# Side-chain swaps in an antibody Fv against a tRNA-binding domain

The target was the tRNA-binding domain of methionine–tRNA ligase from Listeria monocytogenes serotype 4b: DFDKIDLRVAEVKQVDKVKKADKLLCFQLDLGEGKLRQVLSGIAEFYQPEELIGKKVIVVSNLKPVKLRGLMSEGMILSGEKDGKLSVIEASSALPNGAKVK

The starting antibody Fv comprised heavy and light variable domains: VH: QVQLVQSGAEVKKPGASVKVSCKASGYTFTDYLINWMRQAPGQGLEWMGWIYPDIGVTTYADKFQGRVTFTLDTSISTAYMELSRLRSDDTAVYYCARQRAKDGSDVVAFDIWGQGTLVTVSS VL: DVVMTQSPLSLPVTLGQPASISCRSSQSLLDSFGDDLLHWYLQKPGQSPQLLIYLVSDRFSGVPDRFSGSGSGTDFTLKISRVEAEDVGVYYCMQDLELPSTFGQGTKLEIK

Predicted complex (target, then binder):
């Protein structure tokens, strides 16, 4: 069952706040695919966009794209949460973009 | 300069298929969904589905599932809607409309529409 | 499917007077991020629909400020403070929260 979920290392290239959607950030992620993936995540309450640029995050990359708040999202960024504290799950900078997580 | 230009009116017999084109210009084709709507004579608007040109993903309203197909030719920035097994109640003006899919604007509704394509189905 | 119900369906208005169009949804249009996914379009005679207002209350570029939208949840209103001849047409509300996206029946605004 774990092998059905395609987890990949992605580098955050751009993050913007979504206008009039206070809880959403819009990510442009490099998974080594020759183009960036747009992924939306509801973590705006925990991060300013500039904090995230250059981080390597873990993305569920094989989800069906969905329209969130009128924008397309092509994946899900993994986060951890406990006791009201949330953080994105980061990968080592040694891993190349698109590396499979297993 | 941003526009969607649709193919011309069609007359079809019941049981046939029709393919309507929607050519985009003046913007980055892959940044926007193409939605398809229709409007029967004297009636309101009905949403049929969308296609996302960037990756080719489609969504169809359940009513049209199995009869409608959205396709693309990204080299000429054109979307297509094909409706098969036509019936007389498929007579309508068919519209394409773009909808922002990528970040960059807060306008998340259908901001540019094609001129419409009348499809008449009659025996 | 989310049913969008407009009233009135026919709206004759004296030039220069205000107009108000109601749109009600069969379920809340509030998304999990705190905004209602409700838009308004105008179809002038012989034309394609054009966007007027998105996200309940935001005027699209070039739309005069005599148009305003309001509401939340299931109950939304489009207002025209002073109707002009160019405002004639059919007004549609649309929800884009749930698949399939759905439109109201339309409100035909005419100058009497």
């Amino acid at each position: 069952d774990f092998d059905k979920i395609d987890l990949r290392v992605a580098e955050v290239k751009q993050v913007d706040k979504v206008k009039k959607a206070d809880k959403l950030l819009c990510f442009q992620l490099d998974l080594g695919e020759g183009k960036l993936r747009q992924v939306l995540s509801g973590i705006a309450e925990f991060y300013q966009p500039e904090e995230l640029i250059g981080k390597k995050v873990i993305v569920v990359s094989n989800l069906k794209p969905v329209k969130l708040r009128g924008l397309m999202s092509e994946g899900m960024i993994l986060s951890g949460e406990k006791d009201g504290k949330l953080s994105v799950i980061e990968a080592s900078s040694a891993l190349p973009n698109g590396a499979k997580v297993k | 300069q941003v526009q969607l230009v649709q193919s011309g009116a069609e007359v079809k017999k019941p049981g046939a298929s029709v393919k309507v084109s929607c050519k985009a210009s003046g913007y980055t084709f892959t940044d926007y969904l193409i939605n398809w709507m229709r409007q029967a004579p004297g009636q309101g608007l009905e949403w049929m589905g969308w296609i996302y040109p960037d990756i080719g993903v489609t969504t169809y309203a359940d009513k049209f599932q199995g009869r409608v197909t959205f396709t693309l030719d990204t080299s000429i920035s054109t979307a297509y809607m094909e409706l098969s097994r036509l019936r007389s109640d498929d007579t309508a003006v068919y519209y394409c409309a773009r909808q922002r899919a990528k970040d960059g604007s807060d306008v998340v509704a259908f901001d540019i529409w094609g001129q419409g394509t009348l499809v008449t189905v009659s025996s | 499917d989310v049913v969008m119900t407009q009233s009135p369906l026919s709206l004759p208005v004296t030039l220069g007077q205000p107009a108000s169009i109601s749109c009600r949804s069969s379920q809340s249009l509030l998304d999990s991020f705190g905004d209602d996914l409700l838009h308004w379009y105008l179809q002038k005679p012989g034309q394609s629909p054009q966007l007027l207002i998105y996200l309940v209350s935001d005027r699209f570029s070039g739309v005069p400020d005599r148009f305003s939208g309001s509401g939340s949840g299931t109950d939304f209103t489009l207002k025209i403070s002073r109707v002009e001849a160019e405002d004639v047409g059919v007004y549609y509300c649309m929800q884009d929260l749930e698949l399939p996206s759905t439109f109201g029946q339309g409100t035909k605004l005419e100058i009497k």

The target site combined basic residues (K19, K20, K35, K64, K67, R69) with nonpolar ones (L24, C26, P65, L71, M72) and a few acids, including D16 and E74. All structures and changes in binding reported here were computed, not measured. Numbering runs sequentially along each chain, and antibody residues are labelled heavy or light. Each candidate was built from and compared with the working design, the best obtained up to that point.

## 1. Heavy R100H

Heavy R100, in CDR-H3, only grazed target G70 and L71. The swap was classified as neutral for predicted affinity and was not retained. Histidine made the same marginal contacts, suggesting that arginine contributed little here.

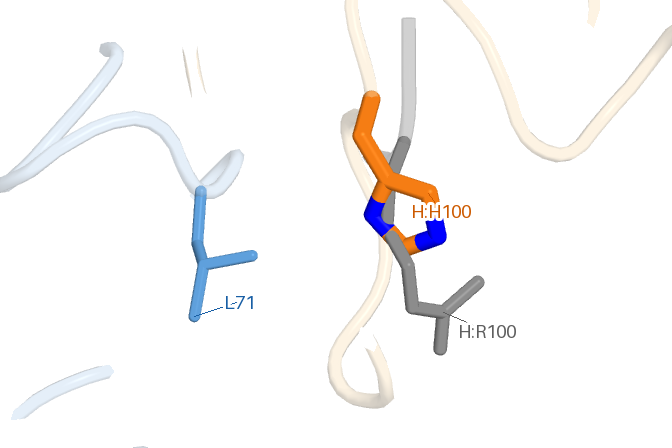
Heavy R100H beside target L71, with the old side chain gray, the new one orange and target residues blue. Dashes in these pictures mark polar contacts in a single prediction; the description keeps to bonds found in a majority of the models.

## 2. Heavy L33F/K102G

Heavy L33, in CDR-H1, rested against target M72, while heavy K102, in CDR-H3, brushed target Q38 and L71. The predicted verdict was severely impaired binding, and the pair was discarded. No reliable pose emerged, so contacts could not explain the loss or assign it to either swap.

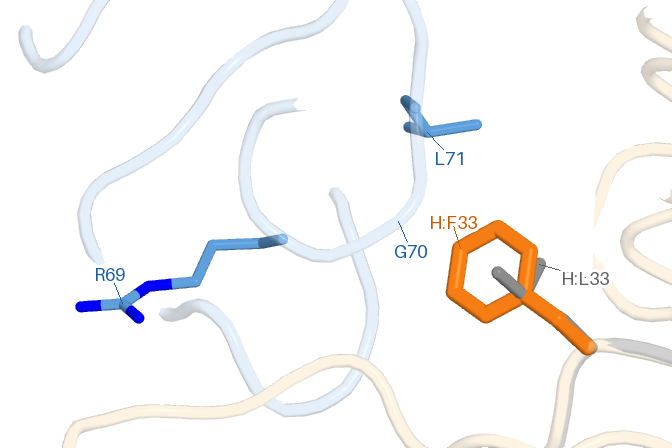
Heavy L33F with target R69, G70 and L71, the old binder superimposed on the new pose.

## 3. Heavy D54N/K102G

Heavy D54, in CDR-H2, formed a salt bridge with target K35 while lying near the like charge of target E74. Its swap accompanied removal of the peripheral heavy K102 side chain. The result was a loss of predicted binding relative to the working design, which stood.

Asparagine replaced the bridge with a backbone hydrogen bond, and the glycine backbone bonded to target Q38. Heavy A101 lost its hold on target M72 and bonded to target G70 instead. Either lost charge pairing or a shifted loop could have contributed.

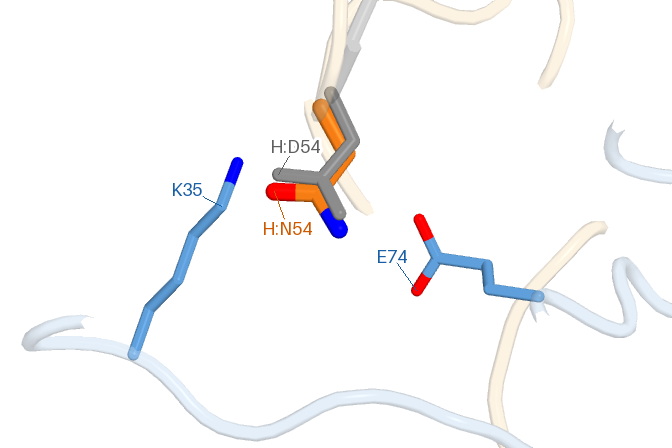
Heavy D54N with target K35 and E74.

## 4. Heavy D54N

This candidate changed only heavy D54, the salt-bridge partner of target K35. Predicted binding was impaired, and aspartate stayed. Asparagine still hydrogen-bonded to the lysine, so the charge pair was probably worth more than any relief from repulsion by target E74.

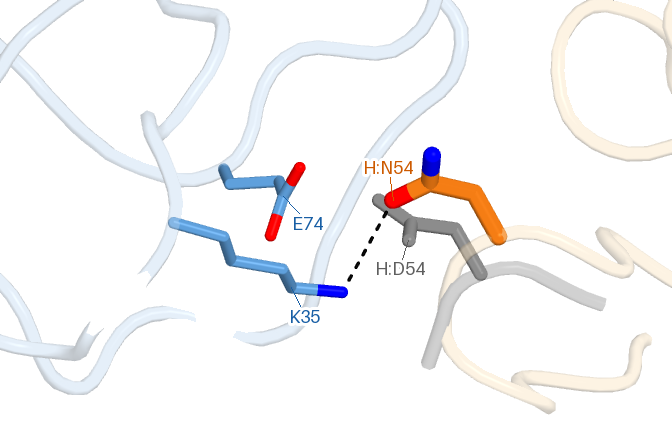
The single heavy D54N swap beside target K35 and E74.

## 5. Heavy R100E/light D58E

Heavy R100 skirted target G70 and L71, whereas light D58, in CDR-L2, packed and formed a salt bridge with target K20. The pair was classified as reducing predicted affinity and was dropped.

The longer light E58 bridged to both target K19 and K20, while heavy E100 remained marginal and heavy V108 lost contact with target G70. The extra bridge apparently did not offset other costs, although neither swap was isolated.

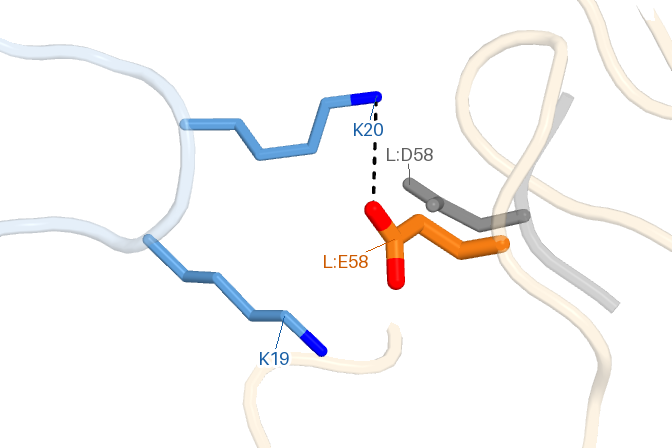
Light D58E with target K19 and K20.

## 6. Heavy Y52L/A101L

Heavy Y52, in CDR-H2, and heavy A101, in CDR-H3, both lay against target M72, and the alanine backbone hydrogen-bonded to target Q38 and M72. The computed verdict was a far weaker binder, which was set aside. Its pose was too uncertain to interpret. Removing an aromatic ring or crowding a close backbone approach might each have been costly.

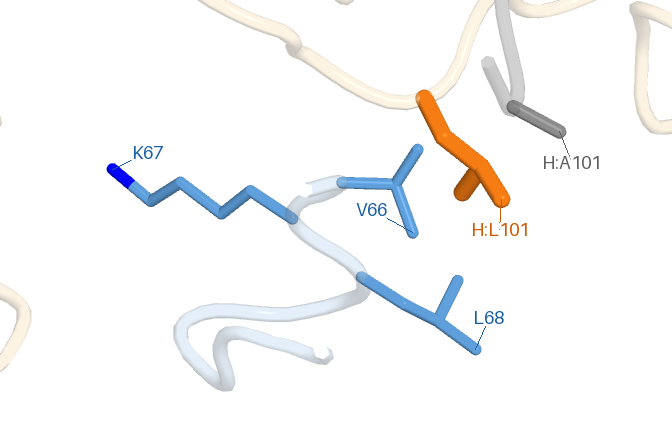
Heavy A101L with target V66, K67 and L68, the old binder superimposed on the new pose.

## 7. Heavy V108I

Heavy V108, in CDR-H3, sat against target G70. Modelled binding showed parity with the working design, and valine remained. Isoleucine touched the same glycine, so its extra carbon seemed tolerated without finding a new partner.

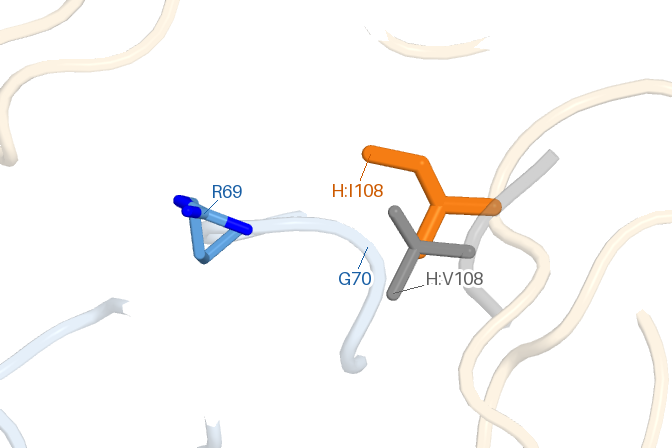
Heavy V108I with target R69 and G70.

## 8. Heavy D103I/light E98G

Heavy D103, in CDR-H3, touched target C26 and bonded through its backbone to target Q38, but lay close to the acidic target D16. Light E98, in CDR-L3, had no persistent target contact. Predicted binding improved, and both swaps entered the working design.

Isoleucine preserved the backbone bond and packed against target D16, C26 and L71. Heavy R100 gained hydrogen bonds to the target backbone, and heavy D106 a salt bridge with target K19. Exchanging repulsion for nonpolar packing was a plausible explanation, although a contribution from light E98G could not be excluded.

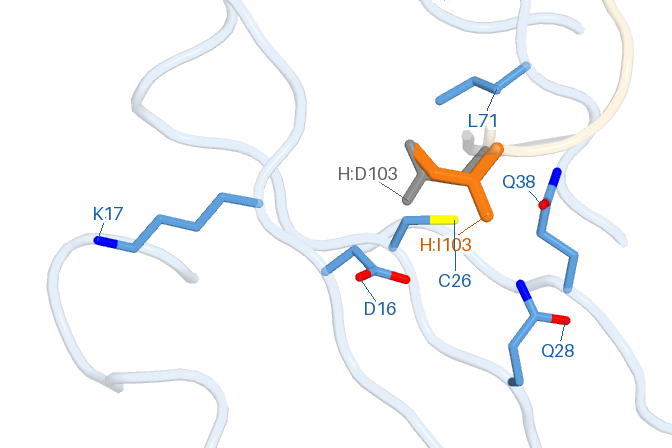
Heavy D103I among target D16, K17, C26, Q28, Q38 and L71.

## 9. Heavy V57D

Heavy V57, in CDR-H2, leaned on target P65. The swap was classified as slightly enhancing predicted affinity and was carried forward. Aspartate kept the proline contact and added a salt bridge with target K64, the likely source of the small gain.

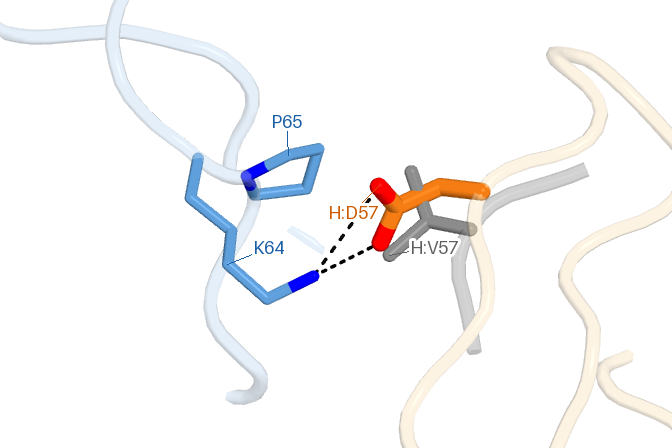
Heavy V57D with target K64 and P65.

## 10. Heavy L33F

Heavy L33, which contacted target M72, was now enlarged on its own. The predicted verdict was a roughly equivalent binder, so leucine stayed. Phenylalanine reached target K67, G70 and M72, but heavy D57 lost its contacts with target K64 and P65. These effects may have cancelled.

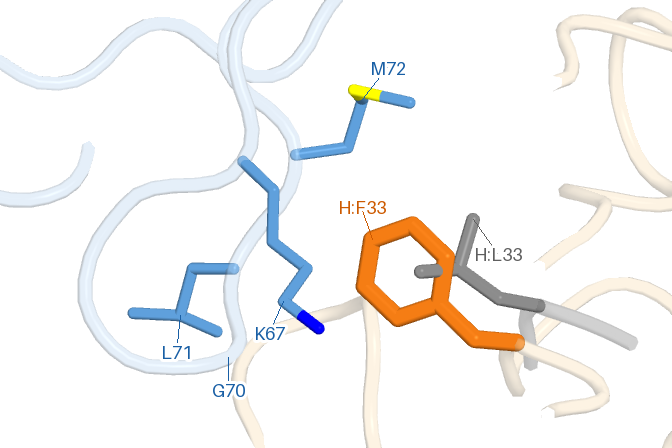
Heavy L33F with target K67, G70, L71 and M72.

## 11. Heavy K102G

Heavy K102 made only glancing contact with target Q38 and L71. Replacing it alone gave a loss in computed binding, and the working design stood. Glycine remained equally peripheral, but heavy R100, I103 and D106 each lost a polar contact. The lysine may therefore have supported the conformation of CDR-H3.

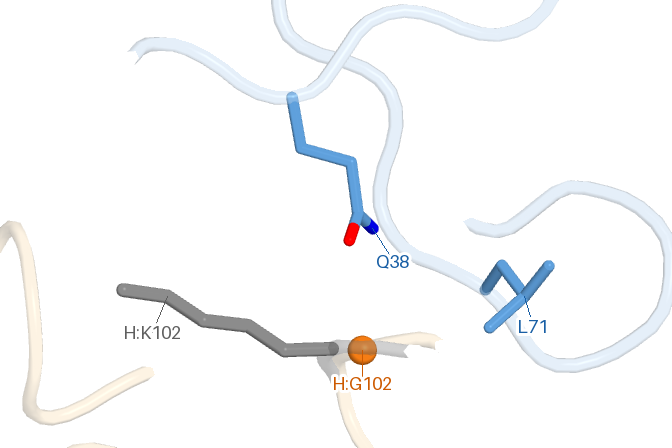
Heavy K102G with target Q38 and L71.

## 12. Heavy L33V

This swap shortened heavy L33 where it met target M72. Modelled binding was impaired, and the candidate was rejected. Valine still touched the methionine while contacts elsewhere rearranged, leaving no clear cause. Given the tolerance of phenylalanine, the position may have needed at least leucine's reach.

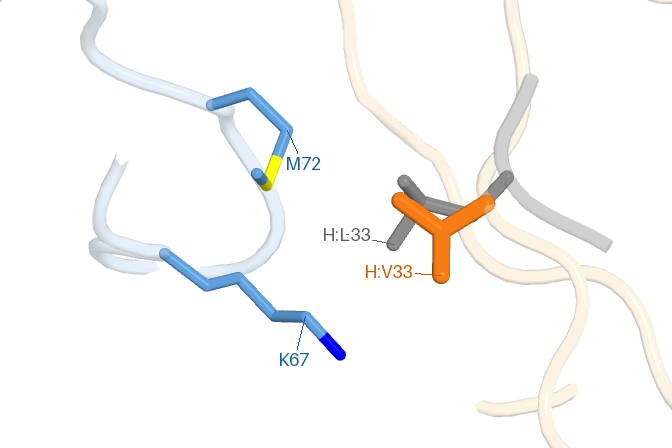
Heavy L33V with target K67 and M72.

## 13. Heavy K102N

Heavy K102, on the fringe of target Q38 and L71, was exchanged for a neutral polar residue. The swap was classified as reducing predicted affinity and was not kept. Asparagine scarcely engaged the target and, as with glycine, the bridge from heavy D106 to target K19 disappeared. Glycine's flexibility could not explain both losses, which suggested a role for lysine's charge or length.

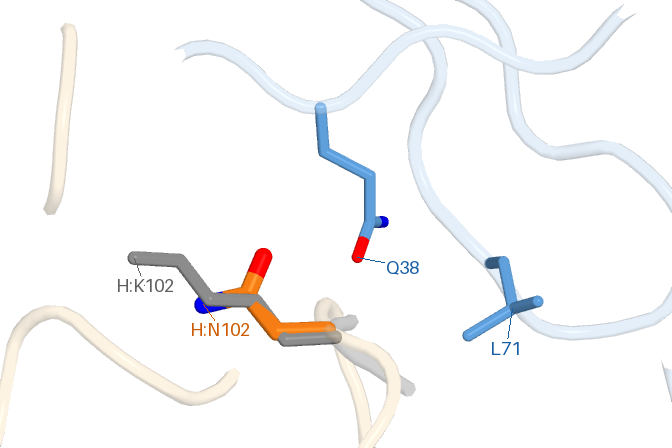
Heavy K102N with target Q38 and L71.

## 14. Light F33M

Light F33, in CDR-L1, lay against target A21 and L24. The predicted verdict was a slightly improved binder, and the swap was adopted.

Methionine kept the contact with target L24 and made a backbone-to-backbone hydrogen bond with target D22. Nearby, light D35 gave up its salt bridge with target R69 and gained backbone bonds to target K20 and R69. A flexible nonpolar side chain may have let the loop settle more favorably.

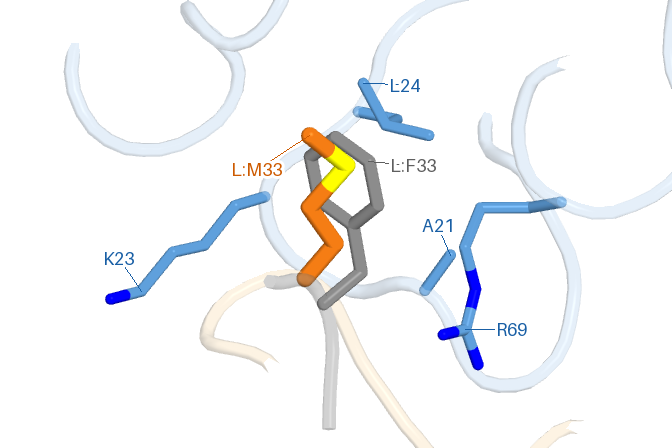
Light F33M with target A21, K23, L24 and R69.

## The final design and the target's preferences

The best design carried heavy V57D/D103I and light F33M/E98G: VH: QVQLVQSGAEVKKPGASVKVSCKASGYTFTDYLINWMRQAPGQGLEWMGWIYPDIGDTTYADKFQGRVTFTLDTSISTAYMELSRLRSDDTAVYYCARQRAKIGSDVVAFDIWGQGTLVTVSS VL: DVVMTQSPLSLPVTLGQPASISCRSSQSLLDSMGDDLLHWYLQKPGQSPQLLIYLVSDRFSGVPDRFSGSGSGTDFTLKISRVEAEDVGVYYCMQDLGLPSTFGQGTKLEIK

Its predicted binding was far better than that of the starting Fv, and its interface was modelled with moderate confidence.

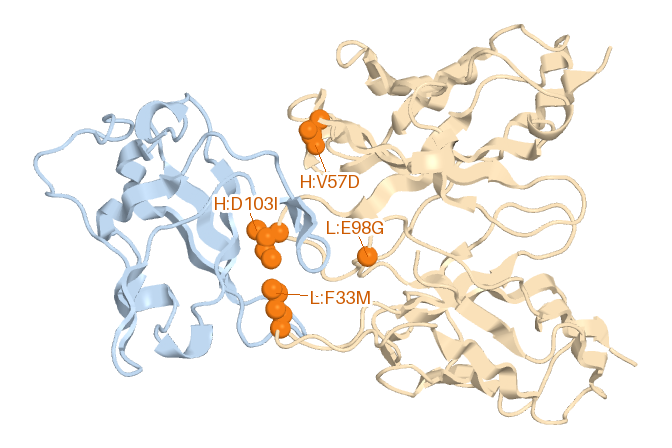
The final complex, with the target pale blue, the binder pale orange and side chains differing from the start as orange spheres.

The predictions favored a nonpolar center, with heavy L33, Y52 and A101 against target M72 and heavy I103 against target C26 and L71. Around it they favored acids facing the target's basic residues: heavy D54 with K35 and heavy D57 with K64. Light D31, D35, D58 and D96 made similar pairings, although none was tested alone. At light 33, methionine was slightly preferred to phenylalanine.

The predictions argued against neutralizing heavy D54, shortening heavy L33 or replacing heavy K102, despite that lysine's minimal contact. More tentatively, because the evidence came from paired swaps, they favored keeping an aromatic ring at heavy 52 and a small residue at heavy 101, and avoiding an acid at heavy 103 beside target D16.